# Minibinder mutations at the surface of a Spirochaetales chorismate mutase

The target is chorismate mutase from Spirochaetales.

Target sequence: MMGEKQLFAIRGAVQCRNEAADITDQVSGLYDEILRLNSLDEEAIVSVVFSVTGDLDEKNPAAALRQSGRAQNLALFAVQEARVKGGLERTIRVLIHCYLPPETEIRHSYRNGAEVLRPDRAP

Starting binder sequence: SDMLYFEDEEDRREYFQEFMRLYQAFMQAYEENGFDAKNQGGSEEDFQATMAVFQRIYQEFMEENS

In silico complex, binder last:
């Protein structure tokens, strides 16, 4: 029996090479880590939205995740990040809305070069 | 509760900055491409579900900050 649930937002990011295989590996790893760190089941996920820098055009990250066998029944979407001078290159960011128990301490995930985007209070 | 939970004001502020960036990009993509969800990496159903979530959250933030 599921107890009470509350809506949370989990943030994450990863850098990749502009290669379909690397994009798939890094996006899938980021997704897997977020689920693991937060004890998050896919059934509790409301939405998954990626943003991608323009220099990563070999594979759409939402498509990559789906084709990797993950998130088969989830709302996935990807948008292109606006180009900003001095911004971090080859970066995929993710925002996940989900339901988790009220006392859950959220763990955000920043990987493979994207650790510089980690907020001060991230794990 | 249906309200989005934040541990503190710093967490809320960081989320809102990311949310607004994504929401603006999302709405721009819709205006430019309409329902061509294949170019956006999802299905039309995924797009509508995500839109509904973002619109609800946007309304809640506007009510709190108005």
């Amino acid at each position: 029996m599921m107890g009470e649930k509350q809506l949370f937002a989990i943030r994450g990011a990863v850098q990749c090479r502009n290669e379909a295989a690397d994009i798939t590996d890094q996006v899938s790893g980021l997704y897997d880590e977020i689920l693991r760190l937060n004890s998050l089941d896919e059934e509790a996920i409301v939405s998954v939205v990626f943003s991608v820098t323009g220099d990563l055009d070999e594979k759409n990250p939402a498509a990559a995740l789906r084709q990797s066998g993950r998130a088969q029944n989830l709302a996935l979407f990807a948008v292109q990040e606006a180009r900003v001078k001095g911004g971090l290159e080859r970066t995929i960011r993710v925002l996940i809305h989900c339901y988790l128990p009220p006392e859950t301490e959220i763990r955000h995930s920043y990987r493979n070069g994207a650790e510089v985007l980690r907020p001060d209070r991230a794990p | 509760s249906d309200m989005l939970y934040f541990e503190d004001e710093e967490d809320r502020r960081e989320y809102f900055q990311e949310f607004m960036r994504l929401y603006q990009a999302f709405m721009q993509a819709y205006e430019e491409n309409g329902f061509d969800a294949k170019n956006q990496g999802g299905s039309e159903e995924d797009f509508q579900a995500t839109m509904a979530v973002f619109q609800r959250i946007y309304q809640e933030f506007m009510e709190e900050n108005s």

All structures and binding effects described here are predicted by computation, and none has been measured.

## The binder's N-terminal loop

Step 1 puts arginine in place of binder Asp2 and phenylalanine in place of Tyr5, and predicted binding is essentially unchanged. Asp2 only grazes target Leu7 and Tyr99, and the arginine finds no lasting partner. Phe5 keeps the tyrosine's contacts with target Gln6 and Phe8 and its backbone hydrogen bond to Leu7, suggesting that the hydroxyl is dispensable. The starting design remains the reference.

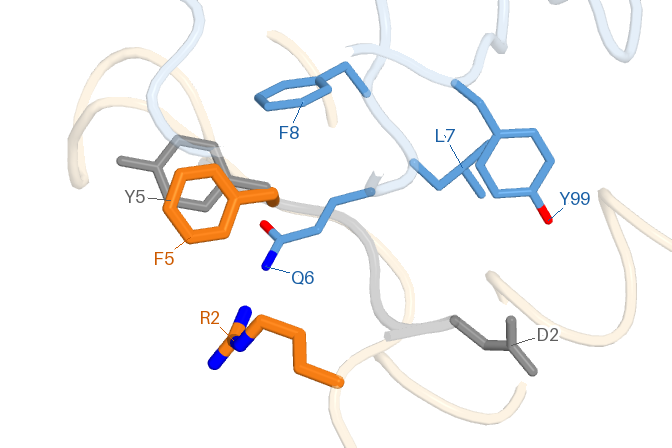
Arginine in place of binder Asp2 and phenylalanine in place of Tyr5 near target Gln6, Leu7, Phe8 and Tyr99, with old side chains gray, new ones orange and target residues blue. The close-ups each come from a single predicted structure, whose polar contacts are dashed; the text goes by what most predictions agree on, which may be fewer bonds.

## Helix 2 and the loop leading into it

In step 2, with glutamate in place of binder Lys38 and leucine in place of Val53, the design is predicted to bind more tightly. Neither residue at loop position 38 engages the target steadily. In helix 2, Val53 rests against target Val46, whereas the longer leucine reaches His97 on a target strand. That shift is a plausible cause, although the mutations are not tested separately. Binder Arg21 loses its hydrogen bond to target Ser51, and binder Asp46 its salt bridge to target Arg66. Both mutations enter the reference.

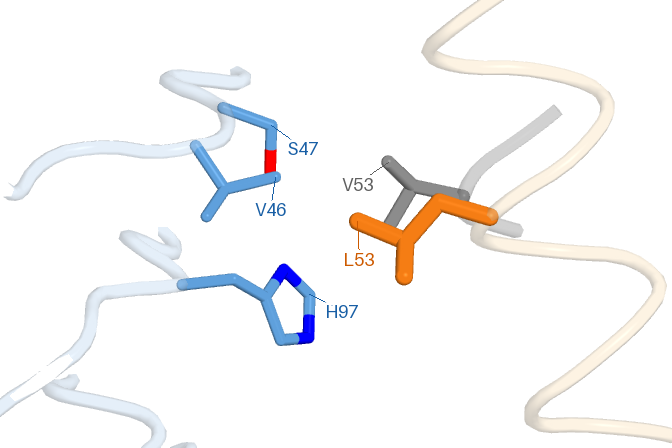
Leucine in place of binder Val53, with target Val46, Ser47 and His97.

Step 3 introduces isoleucine in place of binder Thr50, and the predicted effect is positive. The threonine hardly reaches target Ser47 and Val49, while isoleucine fits against Val49, Ala75 and Leu76. A larger, hydrophobic side chain probably fills this nonpolar patch better than a small one bearing a hydroxyl. The salt bridge from binder Asp46 to target Arg66 returns, though binder Gln40 gives up a hydrogen bond to the backbone of target Ala78. This variant becomes the reference.

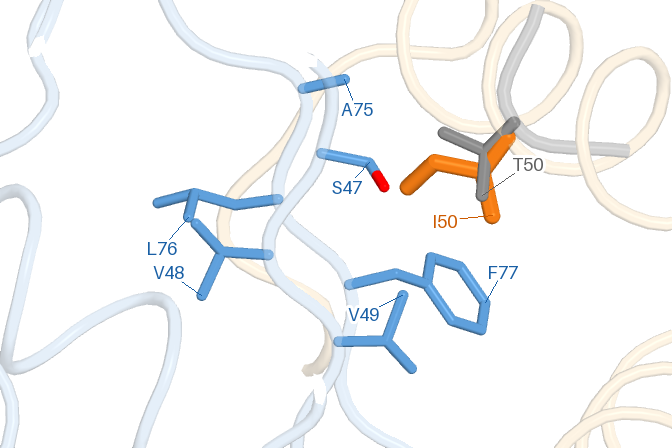
Isoleucine in place of binder Thr50, with target Ser47, Val49, Ala75, Leu76 and Phe77.

Step 4 pairs tyrosine in place of binder Gly41 with isoleucine in place of Leu53, and the prediction stays about level. The tyrosine trades glycine's backbone hydrogen bond to target Arg66 for contact with Asn60. Ile53 leaves target His97 for Val46, the partner of the original valine, and binder Asp46 gains a hydrogen bond to the backbone of target Leu76. The mutations may each be neutral or may offset one another. Neither is kept.

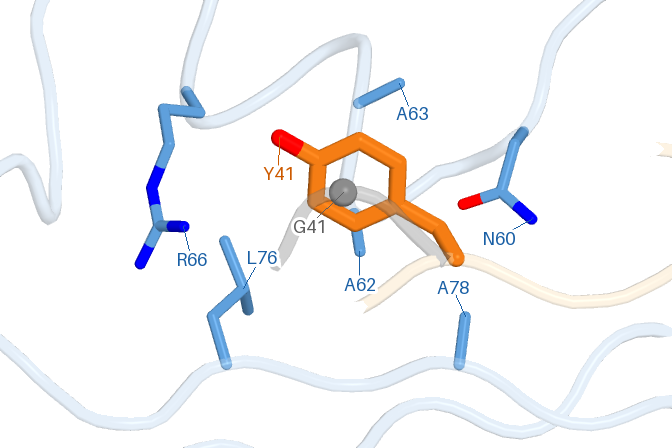
Tyrosine in place of binder Gly41, with target Asn60, Ala62, Ala63, Arg66, Leu76 and Ala78.

With leucine in place of binder Arg21 and proline in place of Gly41, step 5 comes out ahead in the prediction. In helix 1, Arg21 forms a salt bridge with target Glu81 but also lies against the like-charged Arg93. Leucine drops both interactions and makes no steady contact of its own. Proline cannot be assumed to be the sole cause, but its ring nestles against target Ala62, Ala63, Arg66 and Leu76, where glycine offers only a backbone hydrogen bond. Binder Gln40 regains its bond to target Ala78 and Ile50 picks up target Ser47, while the salt bridge of binder Asp46 is lost again. Both mutations are carried forward.

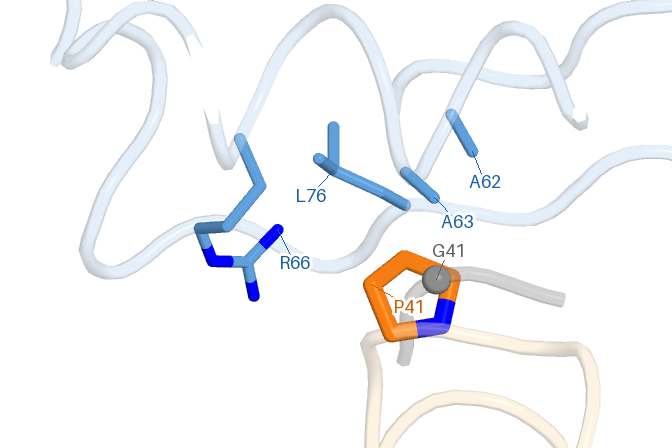
Proline in place of binder Gly41, with target Ala62, Ala63, Arg66 and Leu76.

Step 6 has glutamine in place of binder Ala29 and phenylalanine in place of Gln40, and predicted binding is weaker. Position 29 only skims the target around Val79 with either side chain. Gln40, however, lies against target Phe77 and hydrogen-bonds to Asn60 and the backbone of Ala78. Phenylalanine touches Leu76 and Phe77 but has no polar group to supply those bonds, which may explain the decline. Binder Pro41 also loses target Leu76. Contacts gained elsewhere, including the salt bridge of binder Asp46, evidently do not compensate, and the reference stands.

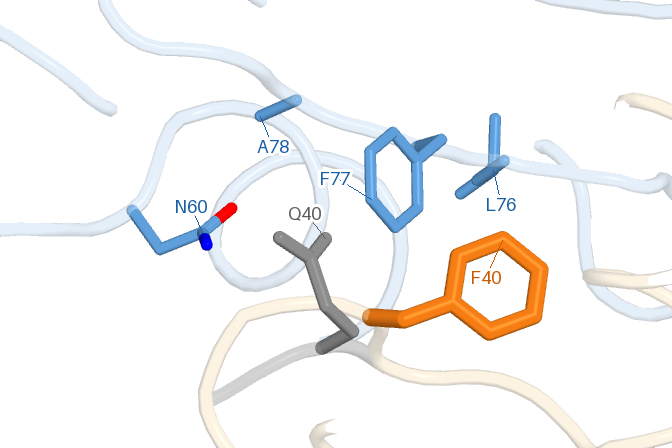
Phenylalanine in place of binder Gln40, with target Asn60, Leu76, Phe77 and Ala78.

## Target Arg11 and the nearby histidines

Step 7, with glutamate in place of binder Asp11 and serine in place of Gly42, makes no appreciable difference to predicted binding. The longer acid in helix 1 keeps the salt bridge to target Arg11 and exchanges contact with Arg121 for a hydrogen bond to His108. Where Gly42 is only loosely in touch with the target, serine bonds to the backbone of target Leu74 and Leu76 and meets Phe77. Binder Leu22 loses target Ser51. The added hydrogen bonds bring no net benefit, and neither mutation is adopted.

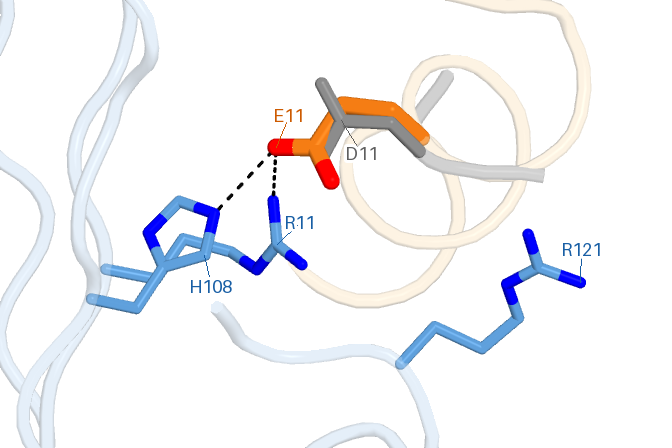
Glutamate in place of binder Asp11, with target Arg11, His108 and Arg121.

Step 8 tests histidine in place of binder Leu53, and the predicted effect is negative. Both side chains lie against target His97, and binder Asp2 even gains a hydrogen bond to target Tyr99, so the contacts alone do not explain the result. One possibility is that a polar ring is more costly to bury here than an aliphatic side chain. Leucine stays.

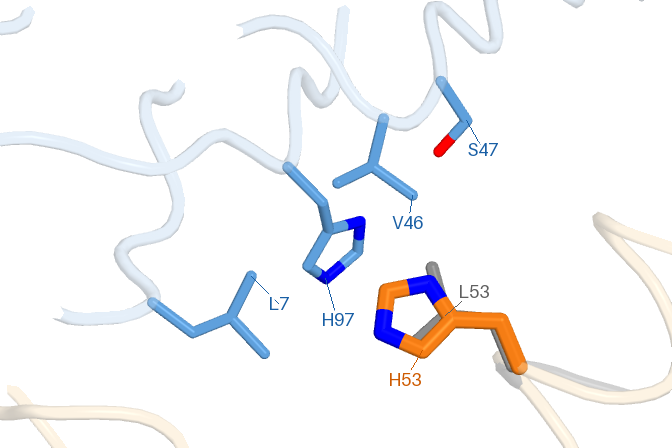
Histidine in place of binder Leu53, with target Leu7, Val46, Ser47 and His97.

Step 9 combines glutamate in place of binder Asp11 with glutamate in place of Gln48, and the variant is predicted to bind about as well as the reference. Glu11 again holds target Arg11 and bonds to His108, while position 48 has no stable target partner before or after. Binder Asp2 bonds to target Tyr99, and Ile50 loses target Ser47. The reference is unchanged.

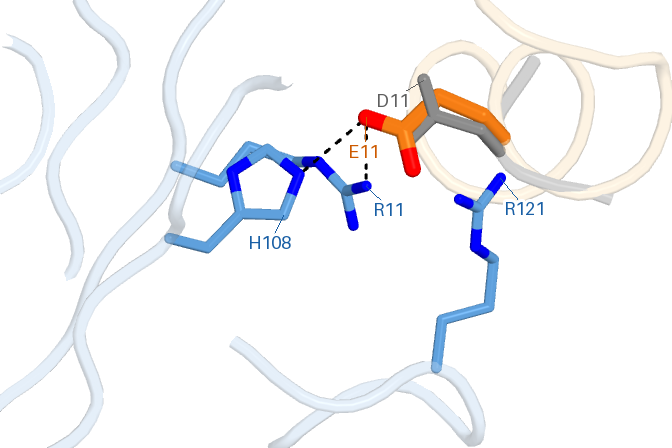
Glutamate in place of binder Asp11, shown beside target Arg11, His108 and Arg121.

## The surface around target Phe77

In step 10, lysine in place of binder Gly42 and leucine in place of Ile50 give much weaker predicted binding. The lysine makes no lasting contact. Leucine keeps target Ser47 but trades Val49 and Ala75 for Phe77, so its different branching may fit the patch less well. The loop's contacts shift too: binder Gln40 loses its bond to target Asn60, and Pro41 leaves target Ala62 and Ala63 and meets Phe77. Either mutation could be responsible, and both are discarded.

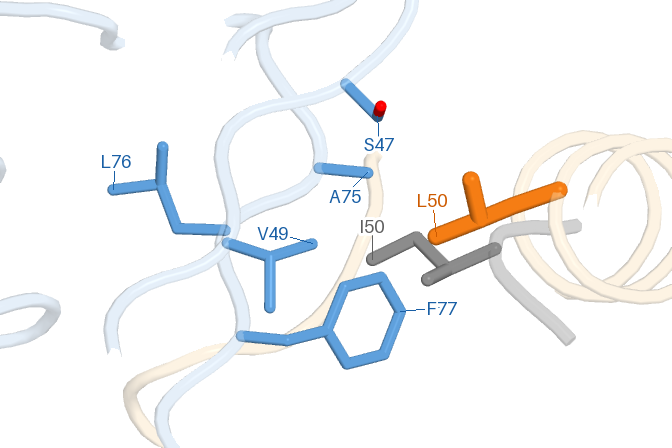
Leucine in place of binder Ile50, with target Ser47, Val49, Ala75, Leu76 and Phe77.

Step 11 examines phenylalanine in place of binder Gln40 on its own, and it falls far behind in the prediction. The ring retains contact with target Phe77, but the hydrogen bonds to Asn60 and Ala78 disappear, as does the backbone bond from binder Asn39 to target Asn60. This mutation is therefore enough to cause a loss without the change at position 29 made in step 6. The glutamine amide appears to fasten the loop to the target, and Gln40 is retained.

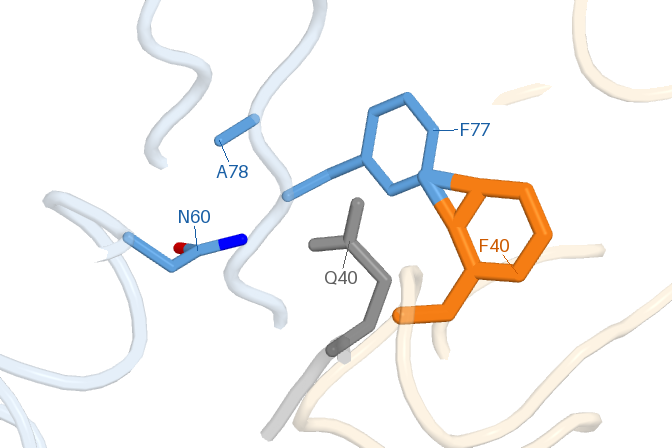
Phenylalanine in place of binder Gln40, with target Asn60, Phe77 and Ala78.

With tryptophan in place of binder Phe26 and alanine in place of Ile57, step 12 is predicted to bind far more weakly. Phe26 in helix 1 spans target Phe77 and Val79, whereas the bulkier tryptophan keeps only Val79. In helix 2, alanine seems too short to replace the contact of Ile57 with target His97. Binder Gln40 also loses target Asn60, although Gly42 gains a backbone bond to target Leu76. Poorer packing at either mutated site could account for the drop, and neither mutation is kept.

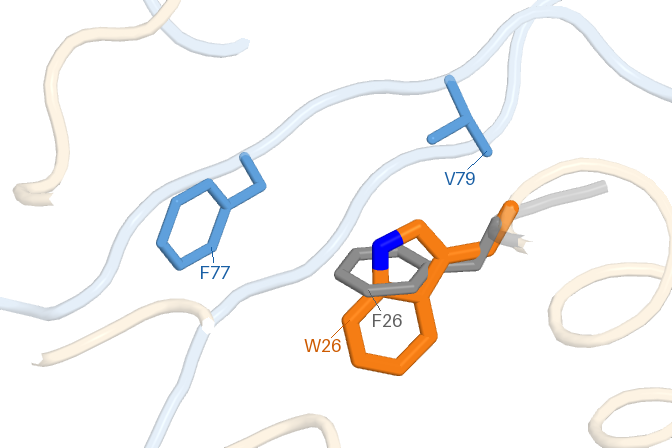
Tryptophan in place of binder Phe26, with target Phe77 and Val79.

## Around target Arg121 and Arg66

Step 13 isolates glutamate in place of binder Asp11, and the predicted effect is neutral. Glutamate forms salt bridges with both target Arg11 and Arg121 and a hydrogen bond with His108. Binder Asp2 engages target Tyr99, while Leu22 loses target Ser51. As in steps 7 and 9, either acid seems to serve, perhaps because the extra polar interactions largely replace ones with water. The reference keeps Asp11.

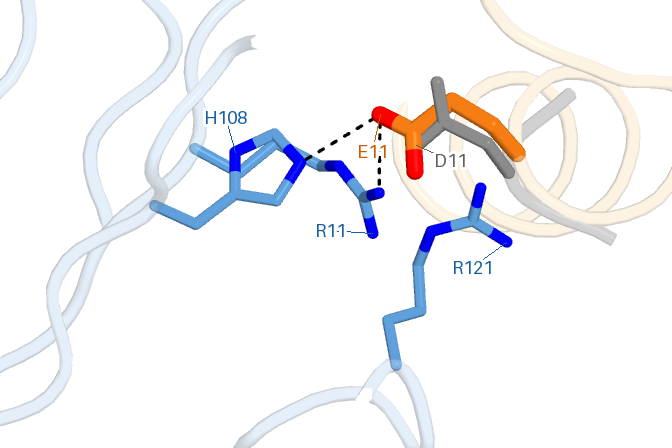
Glutamate in place of binder Asp11, drawn with target Arg11, His108 and Arg121.

Step 14 restores glycine in place of binder Pro41, and the design is predicted to bind more weakly. The backbone hydrogen bond to target Arg66 returns, but the ring's packing against Ala62, Ala63, Arg66 and Leu76 is gone. Binder Gln40 also loses its bonds to target Asn60 and Ala78. This reversal shows that proline contributes in its own right, probably both by packing and by stiffening the loop so that Gln40 stays in position. Pro41 remains.

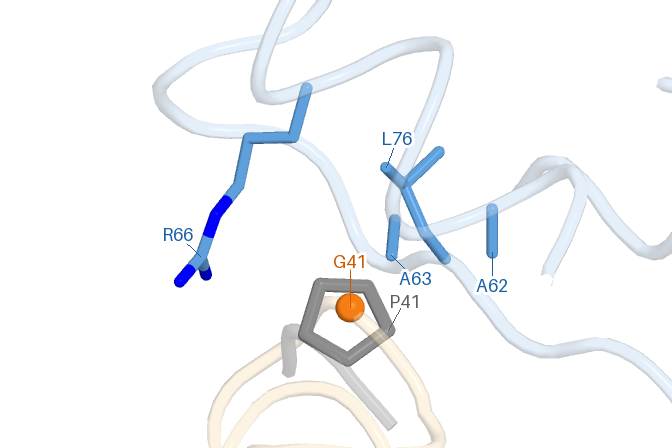
Glycine in place of binder Pro41, with target Ala62, Ala63, Arg66 and Leu76.

## The strands around target Ala9

Step 15 places valine in place of binder Tyr15, and the predicted effect is strongly negative. The variant has no reliably modelled binding arrangement, so its contacts cannot be described. In the reference, Tyr15 extends from helix 1 to cover target Ala9 and Leu95 and hydrogen-bond to His97. Valine has neither the reach nor the hydroxyl, and the result suggests that the tyrosine anchors the interface. It is left in place.

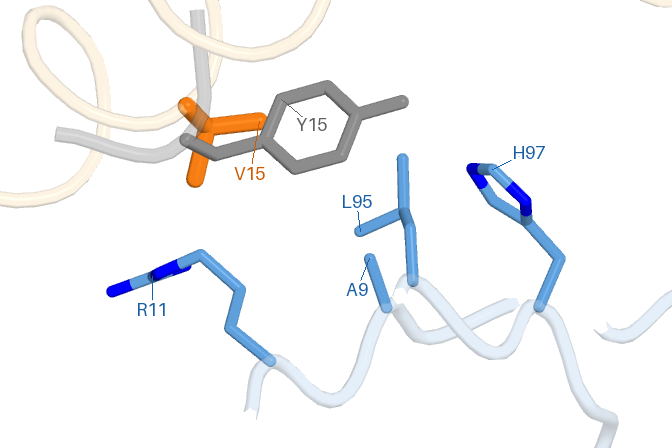
Valine in place of binder Tyr15, overlaid on the reference's pose, with target Ala9, Arg11, Leu95 and His97.

Step 16 brings phenylalanine in place of binder Leu4 and arginine in place of Phe35, and predicted binding is much weaker. Phe4 keeps the leucine's contacts with target Leu7, Phe8 and His97 but loses Ala9. Arg35 abandons the aromatic contact that Phe35 makes with target Phe77 and finds no substitute. Binder Met3 gains contact and a backbone bond with target Leu7, while Ile50 loses target Ser47. Swapping a ring for a charge beside Phe77 is a plausible cause, but the two mutations cannot be separated. Neither is adopted.

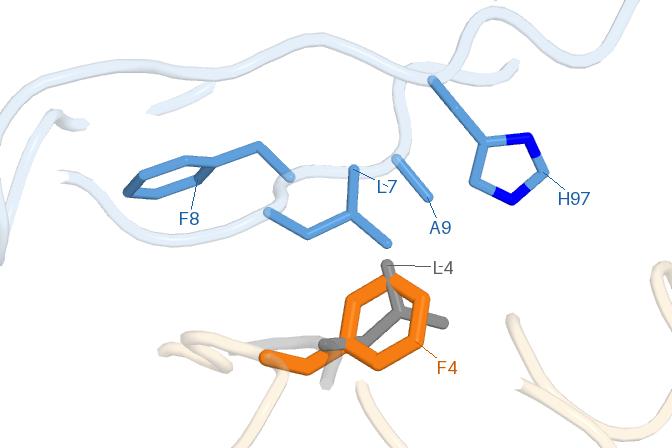
Phenylalanine in place of binder Leu4, with target Leu7, Phe8, Ala9 and His97.

## The interface as a whole

The best design is the reference established in step 5, which differs from the start by Leu21, Glu38, Pro41, Ile50 and Leu53. Its interface is modelled with confidence, and it is predicted to bind much more tightly than the starting design.

Final binder sequence: SDMLYFEDEEDRREYFQEFMLLYQAFMQAYEENGFDAENQPGSEEDFQAIMALFQRIYQEFMEENS

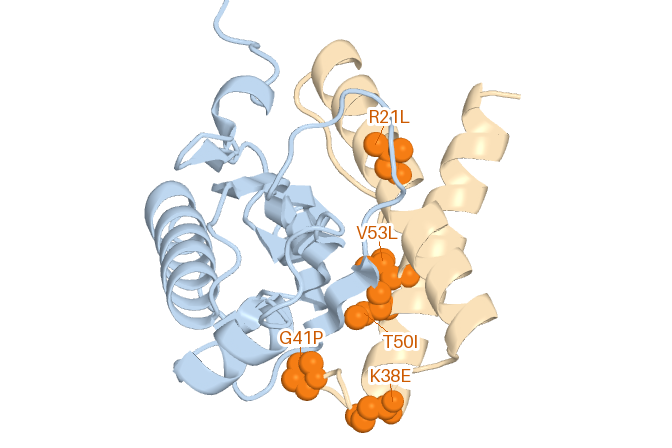
The final complex, with the target in pale blue, the binder in pale orange and the side chains that differ from the start as orange spheres.

The predictions favor close-fitting nonpolar side chains across the target's strands. Binder Tyr15 covers target Ala9 and Leu95 and bonds to His97, and binder Ile50 fills the patch at target Ser47, Val49 and Ala75. Position 53 does better with leucine than with histidine. Binder Leu4, Phe26, Phe35 and Ile57 are best preserved, although the evidence for each comes from paired mutations. Binder Leu22, Phe47 and Phe54 also line this surface but are untested.

In the connecting loop, the predictions favor glutamine at binder position 40, bonded to target Asn60 and Ala78, followed by proline against target Ala62, Ala63, Arg66 and Leu76. At the edges, position 11 accepts either acid opposite target Arg11, and position 5 tolerates tyrosine or phenylalanine. Extra polar contacts at positions 11 and 42 bring no predicted gain. The changes to avoid are a small side chain at 15, a nonpolar ring at 40, glycine at 41, histidine at 53 and, less certainly, substitutions that give up packing against target Val49, Phe77 or His97.